User: The target is an antitoxin YezG family protein from Kribbella.

Target sequence: MDRKFALDDEGQDAAAELRYEMWQADKGTWYNADFSLTRSGGFHAEFDYDNPPFGGDVDADLLLEDQRLLPRTADQLPEWHPAARLDR

Starting nanobody: EVQLVESGGGLVQPGGSLRLSCTASGMNSKSYFMGWYRQAPGNQRELAATISSSGVTKYADSVKGRFTISRDKNTVYLQMNSLKPEDTAVYYCHLIILKGFFYATDYWGQGTQVTVSS

Predicted starting complex, target first:
Amino acid sequence: MDRKFALDDEGQDAAAELRYEMWQADKGTWYNADFSLTRSGGFHAEFDYDNPPFGGDVDADLLLEDQRLLPRTADQLPEWHPAARLDR
Amino acid sequence: EVQLVESGGGLVQPGGSLRLSCTASGMNSKSYFMGWYRQAPGNQRELAATISSSGVTKYADSVKGRFTISRDKNTVYLQMNSLKPEDTAVYYCHLIILKGFFYATDYWGQGTQVTVSS
């Protein structure tokens, strides 16, 4: 069926840029994405706004800096996000 | 070292126009976002407009149709038309340089005052 693939360095740079381009002031941007090629030759992307990046293997400081640069409103922050704890 | 030099602010009457510019020096990245945030007295700093190194633009709803962001090499311009008193603010040039997934560094200009008043 569809084949998922790991991004090379240029693909990772493009995905990072896309992440910033997809940012919206009240919603933020996604934390994970899956890219795949369909059997019909098309390209498909699925974006995950809710789960931690890298399966949770990411420093809290990077997530806090990400929230500063690409903020979400508090009601859009997942419970696992370190910025959600700072609001307490 | 990266430095941002802004210009183009001033005092205009409602309905007038201004053009802001911001030049980035010392930058050698090909993946970045440049743009303008603004802060009125008593308010939080808010996005007005950004443009990516790929040319993708984004605007706050409050300025769509009136402001146009553009880029020429390391200089970003904000053409502000049909200015209203609520556009009065300090406008800050903002640069985000992408260094990798989840890795970025940002820089701010010192700000330029825009005042729209009769």

Expert: Every structure and outcome here reflects a computer prediction of the interface rather than a laboratory measurement.

User: Numbering each chain sequentially, what does the binder edit S52T do?

Expert: S52, in CDR2, hydrogen-bonds to the target's E21. Threonine is predicted to destabilize the complex. No reliable pose emerges, so crowding by the added methyl group is only a guess.

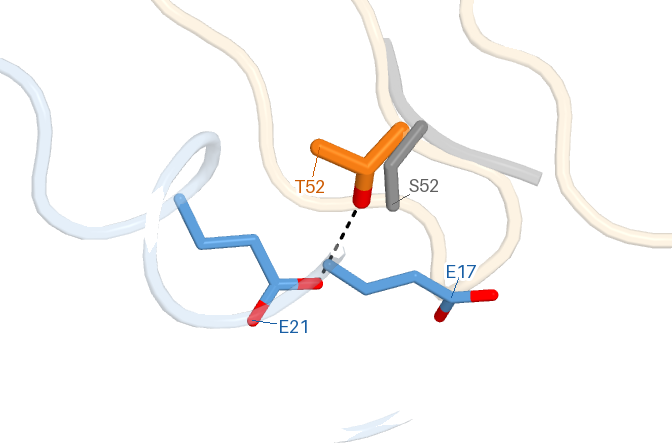
S52T near target E17 and E21, with the old side chain gray, the new one orange and target residues blue. Here and below, any dashes link polar atoms that lie close in one sampled model; only those that persist from model to model count as bonds in the text.

User: What about L98I in CDR3?

Expert: L98 rests against target A16, E17 and Y20. Predicted binding is essentially unchanged, so the starting design remains the baseline. Isoleucine keeps those partners, and binder I96 gains contact with target L69. Either hydrophobic shape seems to fit.

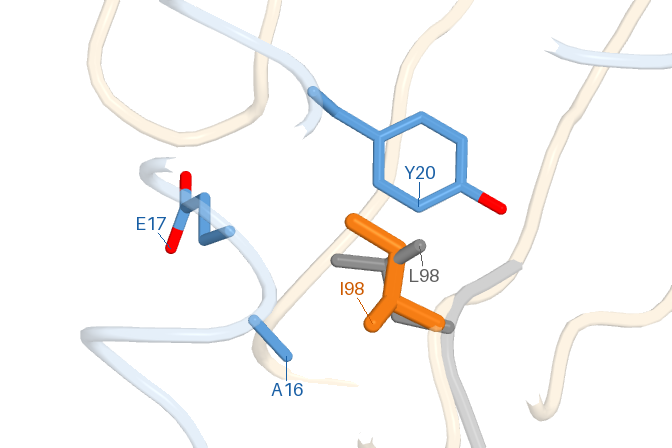
L98I beside target A16, E17 and Y20.

User: And F33L in CDR1?

Expert: F33 lies against target E17, Y20 and E21. This design outperforms the start in silico and becomes the baseline. Leucine retains only Y20, while binder S52 now nestles against E17 and E21 and adds a hydrogen bond to E17. Removing the ring may let CDR2 settle closer to these glutamates.

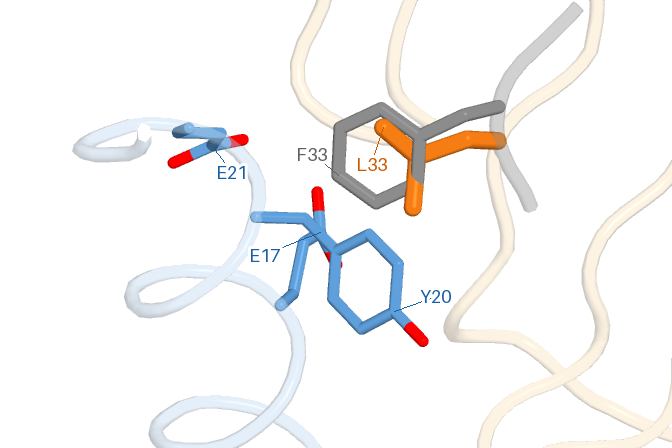
F33L with target E17, Y20 and E21.

User: How does S29V/A104T fare?

Expert: S29 in CDR1 has no lasting target contact, and A104 in CDR3 only grazes target Y20 and L69. The modelled interaction gets much weaker. Without a dependable pose, the contacts cannot explain why or single out either edit.

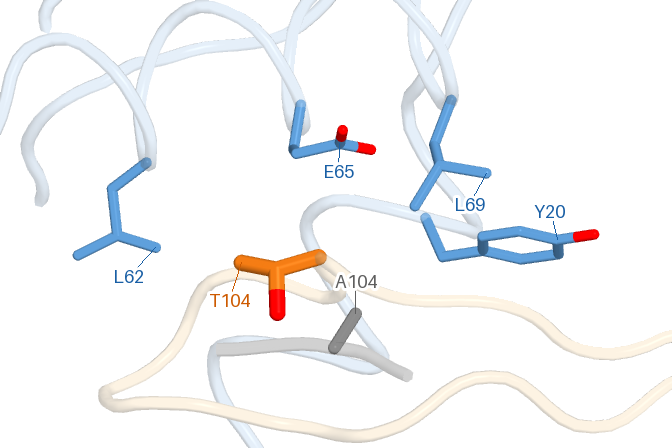
A104T near target Y20, L62, E65 and L69.

User: What happens with S54Y/Y103I?

Expert: S54 in CDR2 hydrogen-bonds to target E17 through both backbone and side chain, while Y103 in CDR3 touches target L62. The predicted effect is strongly negative, and the binder's placement is uncertain. Tyrosine may be too large for serine's role, though Y103I could contribute.

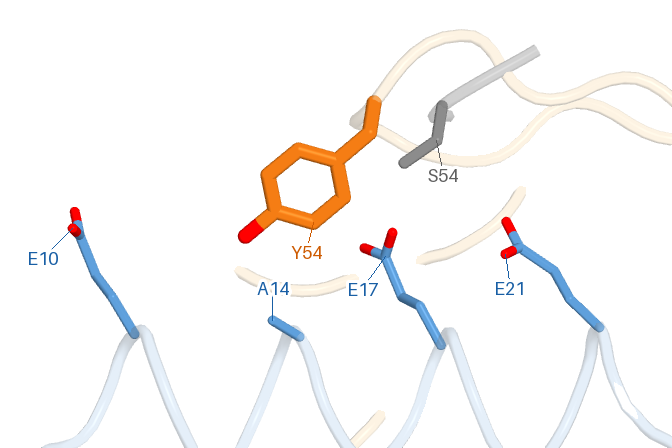
S54Y near target E10, A14, E17 and E21.

User: And V56P/D106N?

Expert: V56 in CDR2 contacts target E21. D106 in CDR3 forms a salt bridge with target R68, touches L69 and sits near the like-charged E65. Predicted binding is far weaker, with no trustworthy pose. Asparagine would ease the repulsion but forfeit the salt bridge, and proline may distort the backbone.

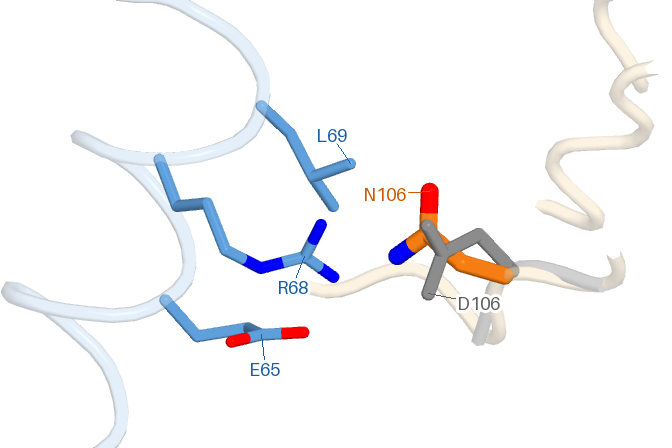
D106N laid onto the earlier design's pose, with target E65, R68 and L69.

User: What does G100K/F101Y do in CDR3?

Expert: G100's backbone hydrogen-bonds to target D13, and F101 sits among target Q12, A15, A16, R19, W30 and F54. The design underperforms in silico. K100 keeps the backbone bond, while Y101 makes a backbone-to-backbone bond with Q12 but loses R19. The hydroxyl may suit this largely nonpolar patch poorly, or the loop may need glycine's flexibility.

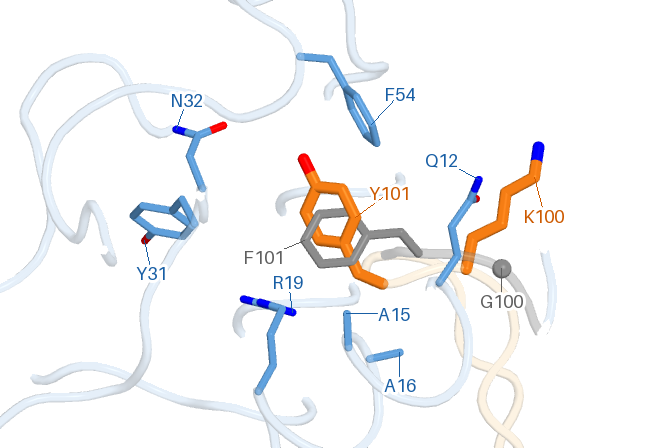
G100K/F101Y with target residues including Q12, A15, A16, R19 and F54.

User: How about S52Y/S54K?

Expert: Both serines hydrogen-bond to target E17, and S52 also to E21. The pair is predicted to destabilize the complex. Y52 leans on target E17, Y20 and E21 and bonds to Y20's backbone, K54 hardly reaches E17, and binder V56 loses E21. The added packing and positive charge apparently cannot replace the serines' bonds to the carboxylates.

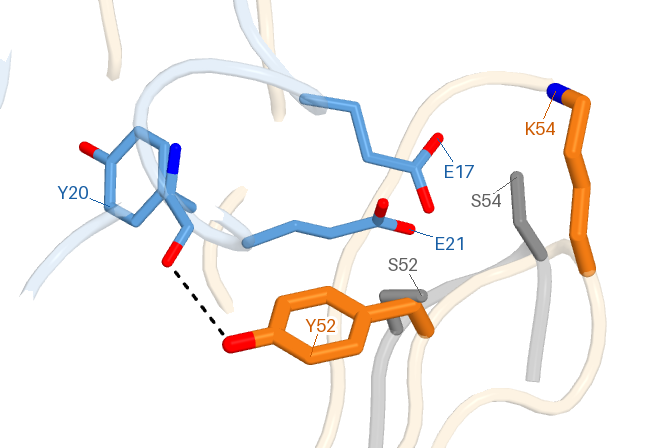
S52Y/S54K beside target E17, Y20 and E21.

User: What comes of V56L/I96V?

Expert: V56 touches target E21, and I96 in CDR3 touches target Y20. The modelled interaction becomes far weaker. The binder shifts: L56 meets target E10, D13 and A14, V96 has no stable partner, and binder L33 loses Y20. Even conservative size changes may upset the packing around that tyrosine, though neither edit is isolated.

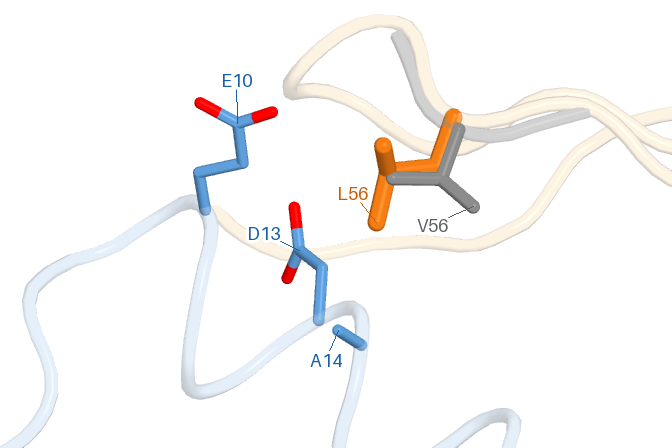
V56L with target E10, D13 and A14, the old binder laid onto the new pose.

User: And S52N/F102I?

Expert: S52 bonds to target E17 and E21, while F102 in CDR3 contacts target R19, Y31, P53, F54, L62, L63 and D66. This design underperforms by a wide margin in silico and yields no convincing pose. Altered hydrogen-bond geometry or isoleucine's branching near the backbone could be responsible.

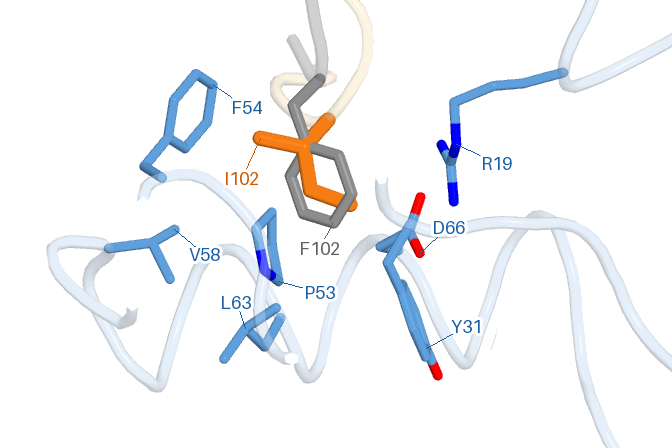
F102I among target residues including Y31, P53, F54 and D66.

User: What about I97L/F102L?

Expert: I97 in CDR3 makes no persistent target contact, and F102 occupies that same patch around target P53 and F54. The edits are predicted to stabilize the complex, and both join F33L in the baseline. L97 still has no steady partner, and L102 keeps target P53, F54, L62 and D66. Binder K58 gains a hydrogen bond to target Y20's backbone, while binder F101 loses A16. A smaller residue at 102 may seat more comfortably, or L97 may adjust the loop; the credit cannot be divided.

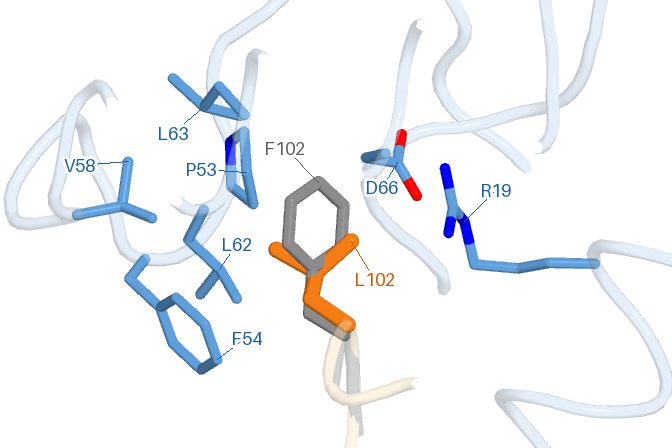
F102L among target residues including P53, F54, L62 and D66.

User: How does S53N/F101R compare?

Expert: S53 in CDR2 hydrogen-bonds to target E17, and F101 now contacts target A15, R19, W30 and F54. Predicted binding is much weaker. R101 keeps that packing and adds hydrogen bonds to target Q12, R19, Y31 and N32, but N53 only brushes D13 and E17, and binder S54 loses its E17 bonds. The new bonds probably cannot offset a loosened CDR2 or the cost of burying a charge.

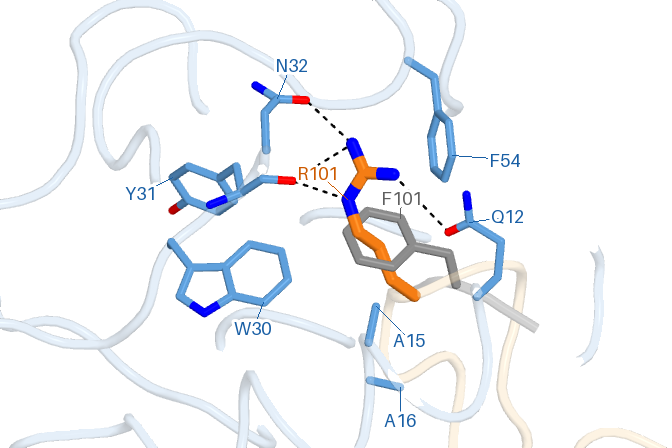
F101R with target residues including Q12, W30, Y31, N32 and F54.

User: What does L33G do?

Expert: L33 rests on target Y20. The predicted effect is negative. Glycine scarcely meets Y20, and despite new contacts elsewhere, such as binder L47 with target W23, binder S52 loses E17. Some bulk at 33 seems necessary to keep the interface aligned.

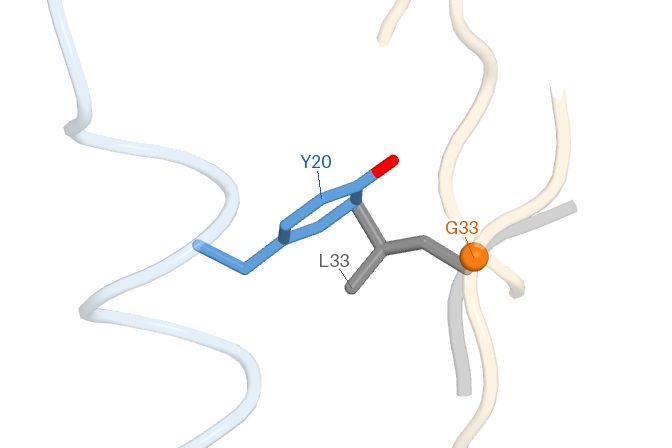
L33G beside target Y20.

User: And S52Y/Y103V?

Expert: S52 bonds to target E17 and E21, and Y103 touches target L62. Here the modelled interaction gets weaker. V103 retains L62, while Y52 contacts target Y20 and E21 and again bonds to Y20's backbone. Binder S54 loses its bonds to E17, and binder K58 its bond to W23, suggesting that the ring displaces its neighbors, although Y103V may share the cost.

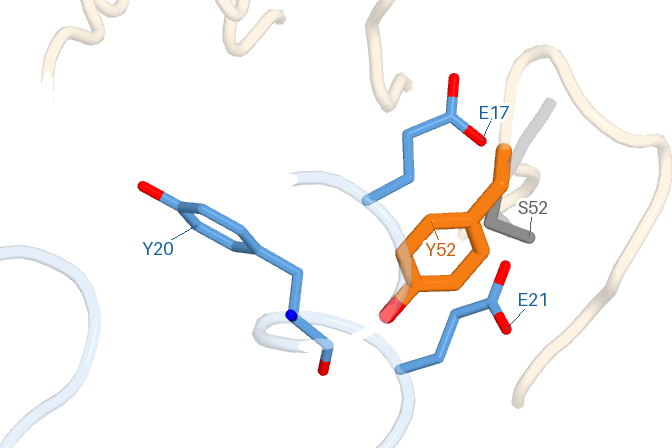
S52Y with target E17, Y20 and E21.

User: What happens with L33V?

Expert: L33's partner is target Y20. Valine underperforms leucine in silico. It still touches Y20, but binder K58 loses its bond to that residue's backbone. Alongside phenylalanine and glycine, this suggests that leucine offers the most suitable reach and shape of those tried.

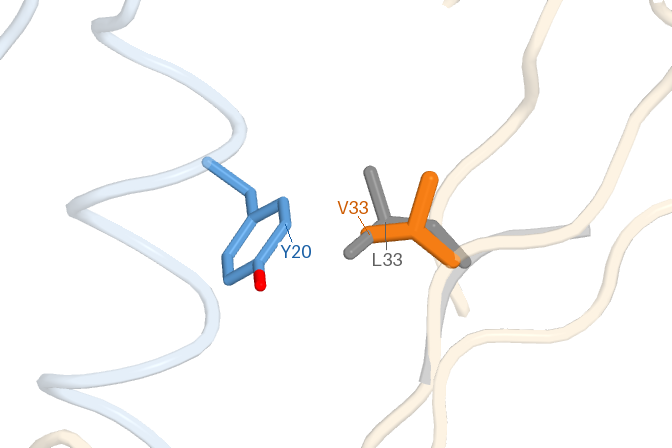
L33V next to target Y20.

User: How about S53A?

Expert: S53 hydrogen-bonds to target E17. Alanine is predicted to destabilize the complex greatly. It makes only a glancing contact with E17, and binder S52 loses E21, although a few contacts appear elsewhere. Since only a hydroxyl is removed, that group likely helps position the whole CDR2 loop.

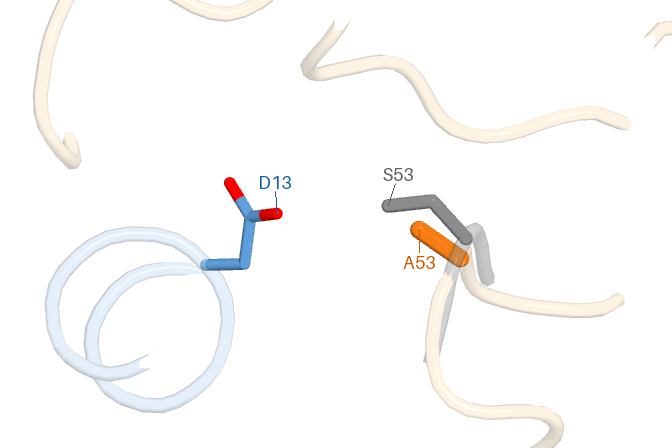
S53A near target D13, the old binder laid onto the new pose.

User: What does S54G/L98R give?

Expert: S54 bonds to target E17, and L98 lies against target A16, E17 and Y20. The predicted effect is large and negative. The pose moves, leaving G54 without a lasting contact, while R98 forms salt bridges with target D9 and D13 and bonds to Q12. Arginine may pull the binder toward another acidic patch just as glycine loosens its hold on E17.

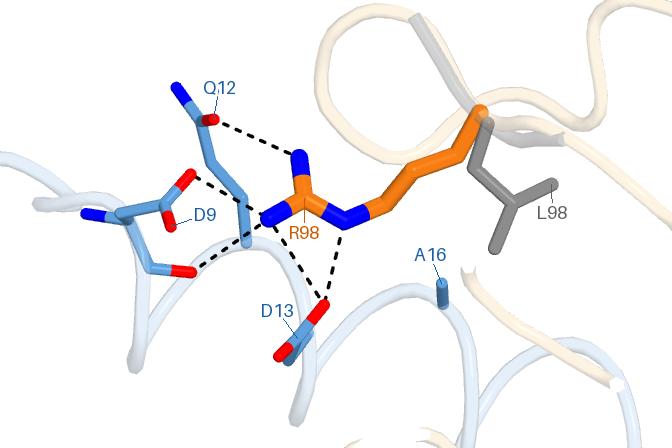
L98R with target D9, Q12, D13 and A16, the old binder laid onto the new pose.

User: And S53R/A104L?

Expert: S53 bonds to target E17, and A104 skims target Y20 and L69. Predicted binding is far weaker. R53 forms a salt bridge with E17 and L104 reaches target L69 and L70, but binder S52 and S54 each lose a bond to E17. A long charged side chain seems a poor substitute for the serine cluster, though the bulkier L104 may also interfere.

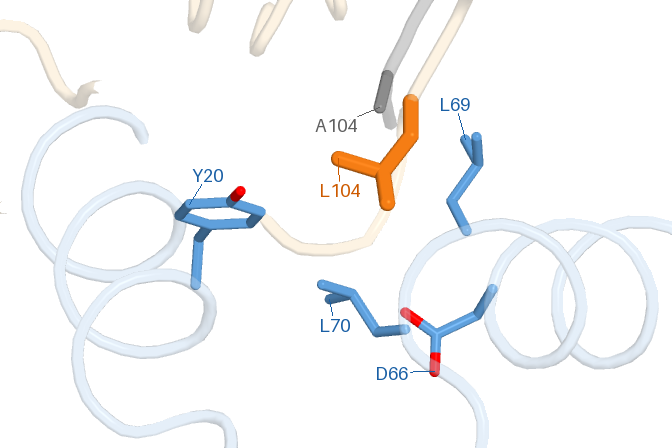
A104L near target Y20, D66, L69 and L70.

User: Which design comes out best, and what does this target want from a binder?

Expert: F33L/I97L/F102L far outperforms the start in silico, with moderate confidence in its modelled interface.

Its sequence: EVQLVESGGGLVQPGGSLRLSCTASGMNSKSYLMGWYRQAPGNQRELAATISSSGVTKYADSVKGRFTISRDKNTVYLQMNSLKPEDTAVYYCHLILLKGFLYATDYWGQGTQVTVSS

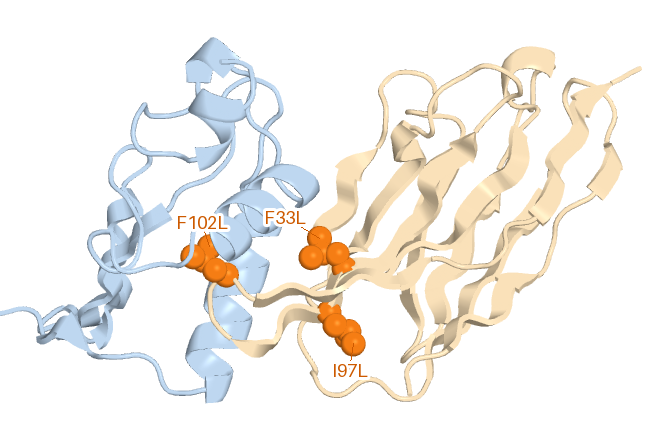
The final complex, with the target pale blue, the binder pale orange and side chains that differ from the start as orange spheres.

The predictions favor small hydrogen-bond donors in CDR2: serines at 52, 53 and 54 gathered around target E17, with S52 also reaching E21. Single edits support this at 52 and, most strongly, at 53. Nearby, binder V56 touches E21, and K58 bonds to the target backbone at Y20, E21 and W23.

Around target Y20 they favor medium-sized aliphatic side chains, with leucine at 33, isoleucine at 96 and either at 98. In CDR3, the best design places F101 against target W30 and F54, L102 against target P53, F54 and L62, and Y103 against L62, while D106 pairs with target R68.

They disfavor enlarging the CDR2 serines, removing their hydroxyls or shrinking L33. Designs that add lysine or arginine also fare worse despite the acidic target surface, though each carries a second edit. In these predictions, extra contacts do not pay when the hydrogen bonds to target E17 and E21 are disrupted.